Walking a Small Helical Binder Across a GIY-YIG Nuclease Family Protein

The target is a GIY-YIG nuclease family protein from Flavobacterium, and the binder is a small protein built of helices. The patch it covers mixes textures. One part is helical and offers a tryptophan and a methionine beside an arginine, a glutamate and a serine. Around it lie loops: a run of valine, alanine, arginine and threonine, two separate lysines, and a stretch of proline, cysteine and leucine. A binder here meets greasy surface, positive charge and exposed backbone close together.

Both the structures and the direction of every binding change below come from computation, and no measurement has confirmed them.

Target sequence: MQFCYLYIFTNVARTYLYIGATDDLTQKLEEHKLIACSSFSKEIHATHLIYFETFSKLSLAESRVAEIKKWKESQKWRLIMRANPCLSELLWLDSETTAA

Starting binder sequence: SRDEAFRRFVRQLREDPEVARHRFRWFAENPEVLVNELGSPEAAARILRAIRDVAPDLLEEALRRLAKIVPSEELLAFFRRAVAEPEQ

The predicted pose of the binder on its target:
């Protein structure tokens, strides 16, 4: 069974939220980090995973993303704070090595 | 822009005092962010003034921690002056 994710990335200063859905969170995080490494500008780079939710289907994760994107920013932060009160970068271990 | 997104972030924090206090505690506990990650001393001053206005009990701890890591006395004086003035 392959899991899908809603994820929230933030910048180092925790002033910006990037919200998305994916079936490969490891790859998505690496994509964001590669963009940050290749950029010279002082643009906001959302390279820290601070929140995720797990789903059985990508469409469910996408529906959750669409729901959260409609929220006020304070409500998005409240969701994150409830699960991750220290706003720590979450370590993401590759889950593709599941027990068969 | 970065400045525009940052001003919106500070404004939106003030709309929900519970969230604002949590975020301000995080800034007080992570002073390196105030010095290095906001793009200017003026942006950090906006955060410090917001702390003064919304969660004043955190301000002295934030300034105390900043004093340990700022690269110069001039920058520390700037932050102390900035929190002494009302924001327009």
């Amino acid at each position: 069974m392959q899991f899908c994710y809603l994820y929230i990335f933030t910048n180092v200063a925790r002033t910006y939220l990037y919200i998305g859905a994916t079936d490969d969170l490891t790859q998505k995080l690496e994509e964001h980090k590669l963009i940050a490494c290749s950029s010279f500008s002082k643009e906001i780079h959302a390279t820290h995973l601070i929140y995720f939710e797990t789903f059985s289907k990508l469409s469910l994760a996408e529906s959750r993303v669409a729901e959260i994107k409609k929220w006020k920013e304070s409500q998005k932060w409240r969701l994150i704070m409830r699960a991750n009160p220290c706003l720590s970068e979450l370590l993401w271990l590759d889950s593709e090595t599941t027990a068969a | 822009s970065r400045d525009e997104a940052f001003r919106r972030f500070v404004r939106q924090l003030r709309e929900d005092p519970e969230v604002a206090r949590h975020r301000f505690r995080w800034f007080a506990e992570n002073p390196e962010v105030l010095v290095n990650e906001l793009g200017s001393p003026e942006a950090a001053a906006r955060i410090l003034r917001a702390i003064r206005d919304v969660a004043p009990d955190l301000l002295e701890e934030a300034l105390r921690r900043l004093a340990k890591i700022v690269p110069s006395e001039e920058l520390l004086a700037f932050f102390r002056r900035a929190v002494a003035e009302p924001e327009q």

In the starting model, the binder's first two helices do most of the work. Phe9 lies against the target's Thr15 and Trp77, Asp16 and Glu18 form salt bridges with the target's Arg78, and Trp26 and Arg23 reach the loop around the target's Arg14. Each step below is compared with the running best, which at first is this starting design.

The first step makes two mutations: glutamine in place of Arg2 and arginine in place of Trp26. Arg2, on helix 1, hydrogen-bonds to the backbone of the target's Lys42 and rests on its Ile44. Trp26, on helix 2, covers the target's Ala13, Arg14 and Leu87 and hydrogen-bonds to the backbone of Cys86. The pair is predicted to be severely damaging, and the running best stays. Neither new side chain has a dependable modelled position. Placing a positive charge near the target's Arg14, where a broad aromatic ring had been, may be part of the reason, but the two mutations are not separated.

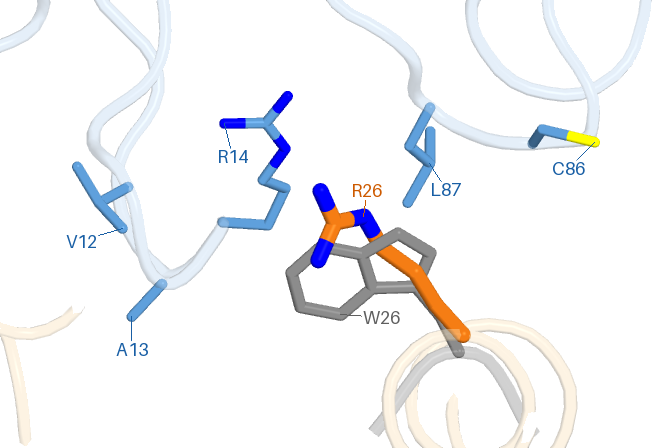
Arginine in place of the binder's Trp26, with the old side chain in gray, the new one in orange and the target's Val12, Ala13, Arg14, Cys86 and Leu87 in blue. Each close-up shows one of several predicted models, with close polar atoms joined by dashes; a bond that most other predictions lack is treated as absent in the text.

The next step puts tyrosine in place of Phe9, the helix 1 residue that sits against the target's Thr15 and Trp77. This variant scores far below the running best and is dropped. Its tyrosine cannot be placed reliably. The mutation only adds a hydroxyl to the ring, so the likely problem is a polar group where a plain aromatic surface fits.

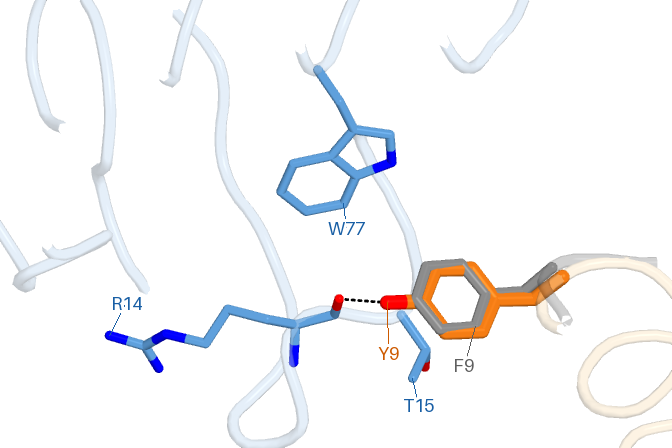
Tyrosine in place of the binder's Phe9, near the target's Arg14, Thr15 and Trp77.

Now glutamate takes the place of His22 and threonine the place of Leu38. His22, on helix 2, touches the target's Met81 and Pro85 and hydrogen-bonds to the backbone of Pro85; Leu38, in a loop, only grazes Ala13 and Thr15. Predicted binding is weaker, so the running best is kept. Glu22 holds on to Met81 but loses Pro85, and Thr38 makes no lasting contact. New touches by the binder's Leu13 on Ser74 and Arg23 on Met81 do not make up the difference. A charged chain is probably a poor substitute for the histidine ring, though Leu38 changed too.

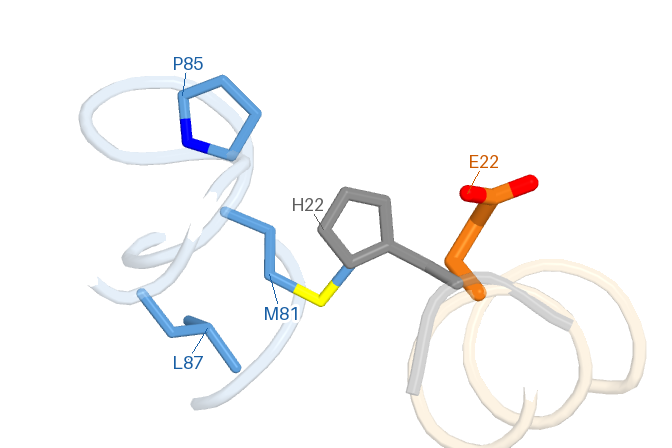
Glutamate in place of the binder's His22, near the target's Met81, Pro85 and Leu87.

The following step combines leucine in place of Phe6 with phenylalanine in place of Arg23. Phe6 rests on the target's Thr15. Arg23 lies along Arg14, Trp77 and Leu87 and hydrogen-bonds to the backbone of Arg14. The double variant ranks worse and goes no further. Phe23 still covers those three residues and adds Met81, but it cannot make the hydrogen bond; Leu6 loses its hold on Thr15, and the binder's Phe9 loses Trp77. Greasy contact at position 23 may not repay the lost polar one, although the pairing leaves this open.

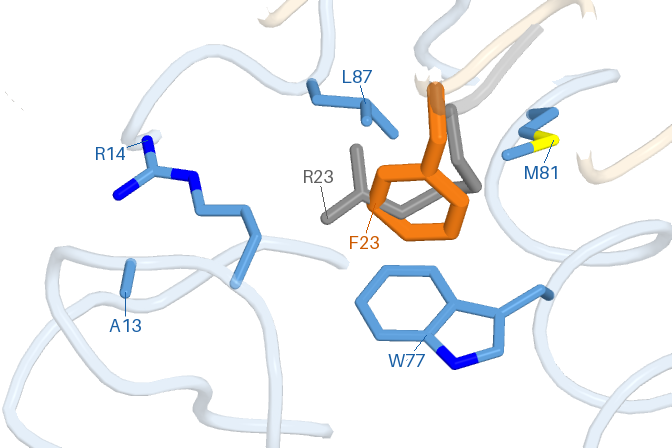
Phenylalanine in place of the binder's Arg23, near the target's Ala13, Arg14, Trp77, Met81 and Leu87.

Next comes glutamate in place of Asp16, a loop residue that touches the target's Ser74 and forms a salt bridge with its Arg78. The mutation is predicted to be highly deleterious and is not carried forward. No trustworthy placement emerges for Glu16. Since the charge is the same, the extra length of the side chain is the natural suspect.

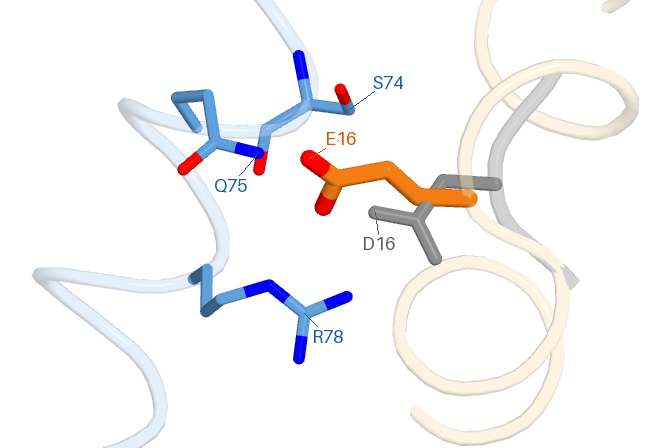
Glutamate in place of the binder's Asp16, laid onto the earlier design's pose, near the target's Ser74, Gln75 and Arg78.

Attention shifts to helix 4, where glycine goes in place of Ala50, a residue with no steady contact to the target. The change is predicted to be advantageous, and the variant becomes the running best. Gly50 touches nothing on the target either, and the binder's Asp16 even loses its contact with Ser74. The contacts therefore do not explain the gain.

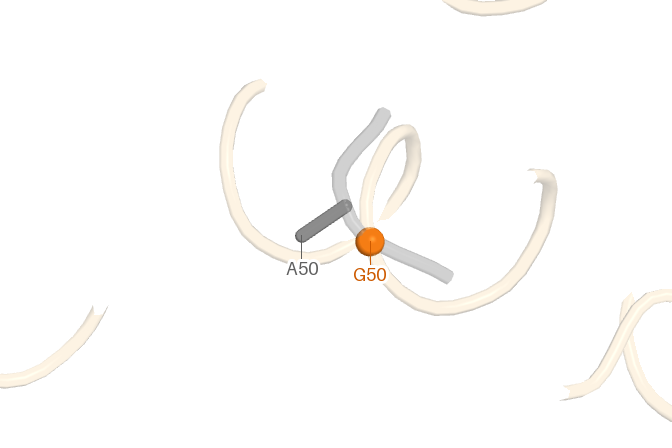
Glycine in place of the binder's Ala50, with no target residue close enough to be drawn.

Also on helix 4, valine goes in place of Arg46, which likewise has no steady contact with the target. This version scores above the running best and replaces it. Val46 stays clear of the target. Elsewhere Asp16 regains Ser74, while Arg2 loses Ile44 and Phe6 loses its firm contact with Thr15. That tally gives no clear reason for the improvement.

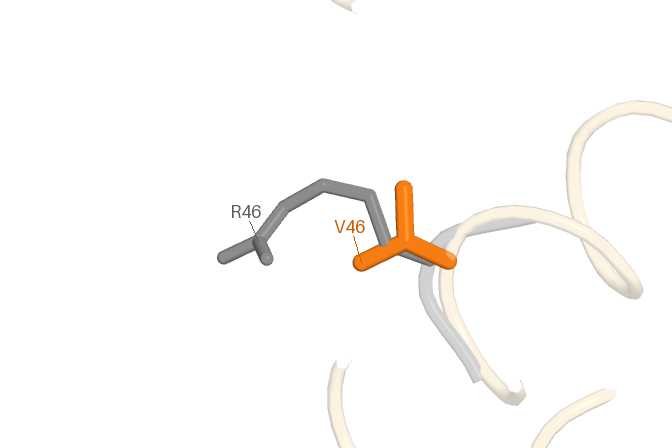
Valine in place of the binder's Arg46, with no target residue close enough to be drawn.

Position 22 returns, this time with asparagine in place of His22, which touches the target's Met81 and Pro85. Predicted binding is much weaker, and the running best stands. Asn22 keeps Met81 and gains a hydrogen bond to the backbone of Pro85, yet no longer packs against that proline. Losing the larger aromatic ring seems to cost more than the hydrogen bond returns.

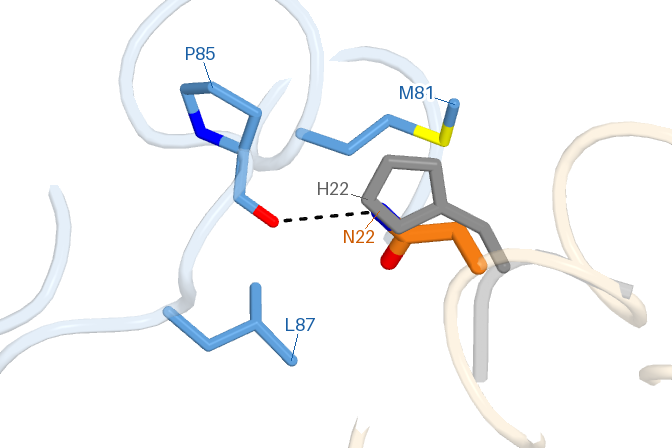
Asparagine in place of the binder's His22, near the target's Met81, Pro85 and Leu87.

Back on helix 1, aspartate goes in place of Gln12, which rests on the target's Glu73. The mutation is predicted to be neutral, so the running best is unchanged. Asp12 still touches Glu73, the binder's Arg2 and Phe6 recover Ile44 and Thr15, and its Glu15 forms a salt bridge with Lys72. A negative charge beside Glu73 should be unwelcome, which may offset these gains.

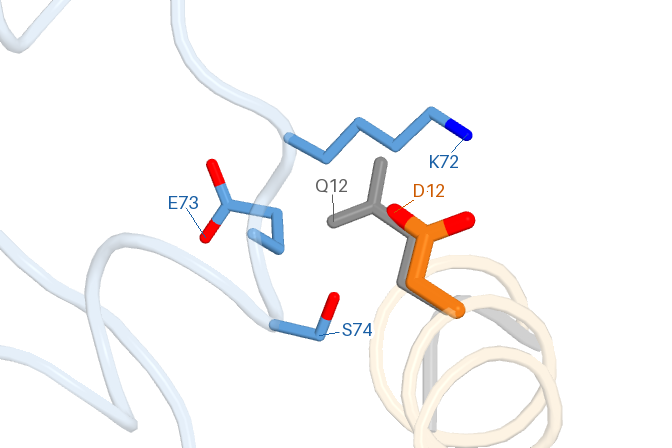
Aspartate in place of the binder's Gln12, near the target's Lys72, Glu73 and Ser74.

The same two mutations are then combined: aspartate in place of Gln12, which touches the target's Glu73, and asparagine in place of His22, which touches Met81 and Pro85. The pair ranks worse than the running best and is set aside. Asp12 now only brushes Ser74, Asn22 keeps Met81 and the hydrogen bond to the backbone of Pro85, and Asp16 loses Ser74. Since the aspartate alone is about neutral and the asparagine alone is harmful, the missing histidine ring is the likelier cause.

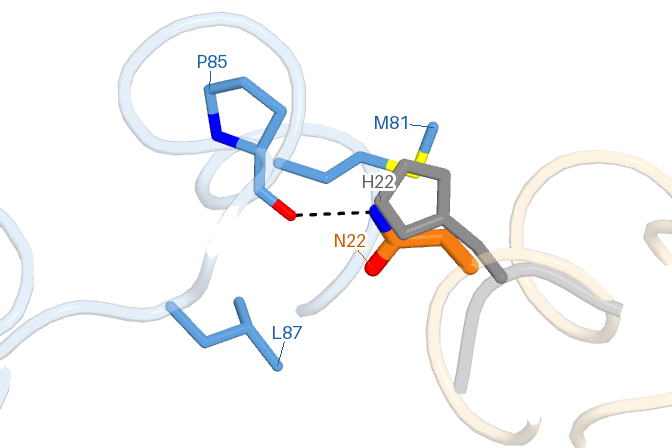
Asparagine in place of the binder's His22, in the variant that also carries aspartate in place of Gln12, near the target's Met81, Pro85 and Leu87.

Another pair follows: leucine in place of Phe9, which lies on the target's Thr15 and Trp77, and serine in place of Asp16, which touches Ser74 and bridges to Arg78. The result is predicted to be strongly damaging, and the running best remains. Neither replacement settles into a credible position. One mutation removes an aromatic ring and the other a negative charge facing Arg78; either loss could matter, and this step cannot divide the blame.

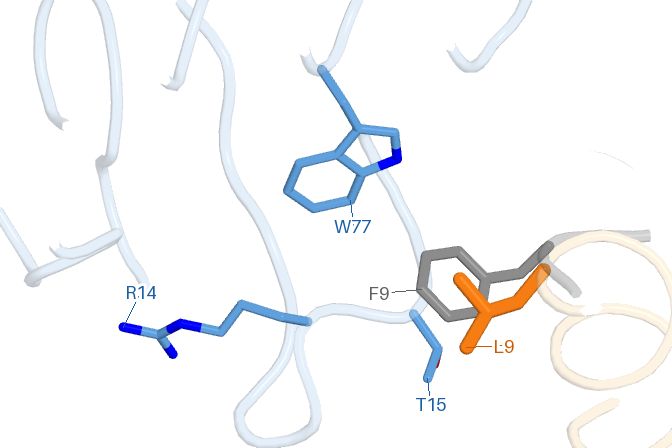
Leucine in place of the binder's Phe9, near the target's Arg14, Thr15 and Trp77.

Lysine now goes in place of Arg23 and tyrosine in place of Glu37. Arg23 spans the target's Arg14, Trp77 and Leu87 and hydrogen-bonds to the backbone of Arg14; Glu37, in a loop, rests on Val12. The double variant falls far below the running best and is discarded. Both new side chains lack a reliable pose. Lysine keeps the positive charge but not arginine's broad, flat end group, which may be part of the trouble.

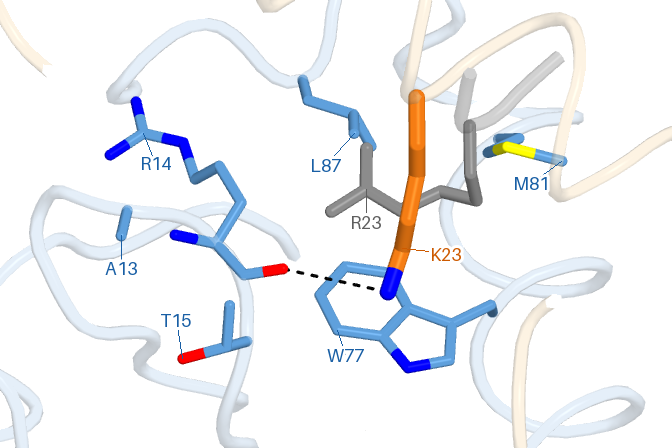
Lysine in place of the binder's Arg23, near the target's Ala13, Arg14, Thr15, Trp77, Met81 and Leu87.

Two leucines come next, one in place of Ala5, which just reaches the target's Ile44, and one in place of Phe27, which lightly meets Ala13 and Thr15. Together they are predicted to be very deleterious, and the running best holds. Leu5 does pack on Ile44, but Leu27 only skims Ala13, and the binder's Phe9 loses Trp77. That last loss may weigh most, though which leucine causes it is unknown.

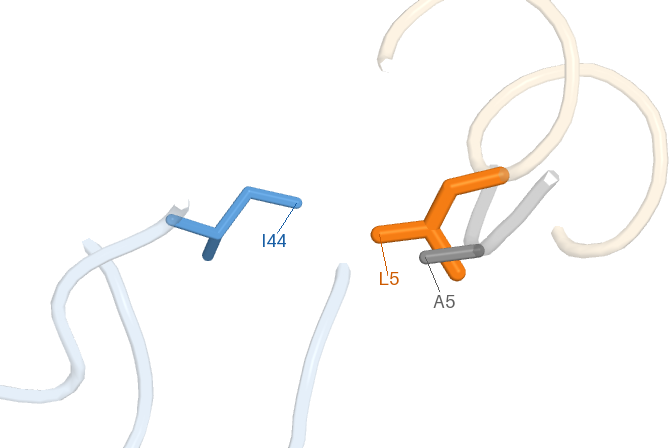
Leucine in place of the binder's Ala5, near the target's Ile44.

On helix 1, methionine goes in place of Phe6, which has only a light touch on the target's Thr15, and aspartate again in place of Gln12, which rests on Glu73. Predicted binding is stronger, and this pair becomes the running best. Met6 packs on Thr15 and the binder's Leu13 gains Trp77, while Asp12 merely grazes Glu73 and Ser74 and Asp16 loses Ser74. Because the aspartate alone was about neutral, the flexible methionine may bring the benefit, perhaps only in this combination.

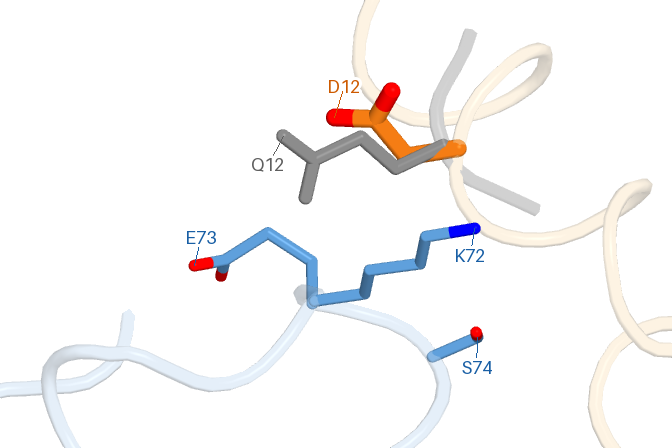
Aspartate in place of the binder's Gln12, in the variant that also carries methionine in place of Phe6, near the target's Lys72, Glu73 and Ser74.

Tyrosine in place of Phe9 is tried again in this new setting, where Phe9 still lies against the target's Thr15 and Trp77. Once more it ranks far worse, and the running best is kept. This time Tyr9 is placed: it keeps both contacts and adds a hydrogen bond to the backbone of Arg14, while the binder's Glu15 bridges to Lys72. The contacts do not account for so large a loss; a cost for burying the polar hydroxyl is one possibility.

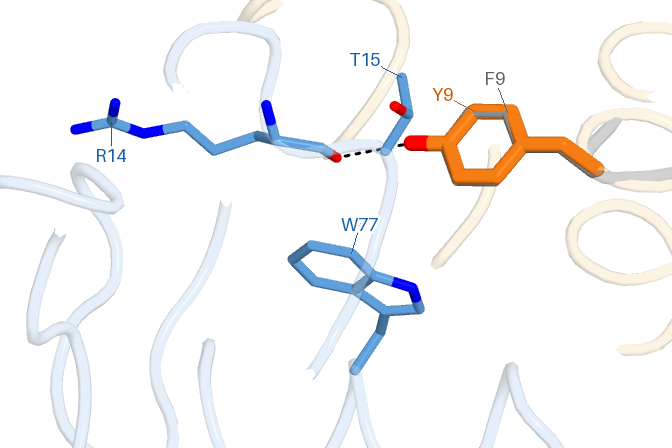
Tyrosine in place of the binder's Phe9, in the later design, near the target's Arg14, Thr15 and Trp77.

Finally, valine goes in place of Glu37, the loop residue resting on the target's Val12. It is predicted to be severely damaging, and the running best does not change. Val37 finds no dependable position. A greasy residue beside a valine sounds reasonable, so contacts offer no explanation; losing glutamate's charge may matter.

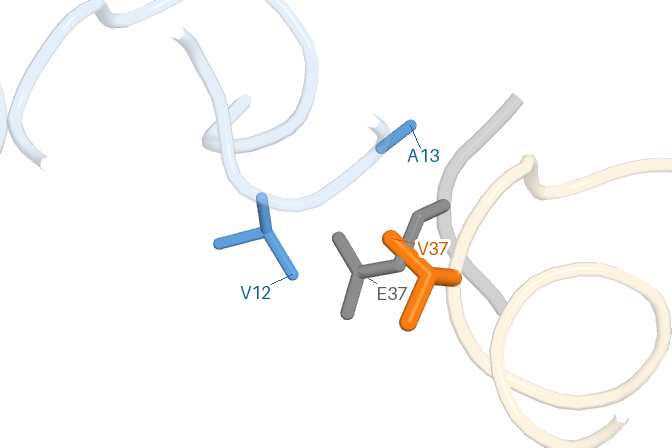
Valine in place of the binder's Glu37, near the target's Val12 and Ala13.

The overall best is therefore the design with methionine at 6, aspartate at 12, valine at 46 and glycine at 50. It is predicted to bind far better than the starting design.

Final binder sequence: SRDEAMRRFVRDLREDPEVARHRFRWFAENPEVLVNELGSPEAAAVILRGIRDVAPDLLEEALRRLAKIVPSEELLAFFRRAVAEPEQ

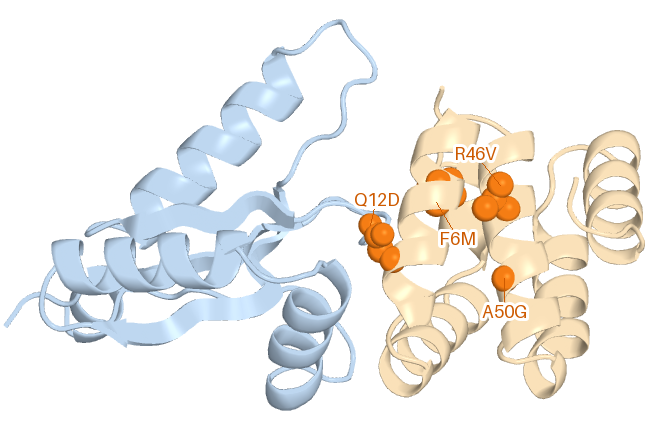
The whole final complex, with the target in pale blue, the binder in pale orange and the side chains that differ from the start as orange spheres.

What does this target want from a binder? The predictions favor a plain phenylalanine at position 9, against the target's Thr15 and Trp77; tyrosine fails there twice. They favor a short, negatively charged aspartate at 16 to face Arg78, and a histidine at 22, whose ring covers Met81 and Pro85. Arginine at 23 and tryptophan at 26 look important around Arg14 and Leu87, but their replacements were tested only alongside other mutations. Glutamate at 37 is also best kept, for reasons the contacts leave unclear. Position 12 is forgiving, and methionine at 6 appears to suit Thr15, though it was never tried alone. Away from the interface, valine at 46 and glycine at 50 are each predicted to help without touching the target. The things to avoid are an added hydroxyl at 9, a longer acid at 16, and the loss of the ring at 22. A new contact or hydrogen bond is no guarantee of stronger predicted binding.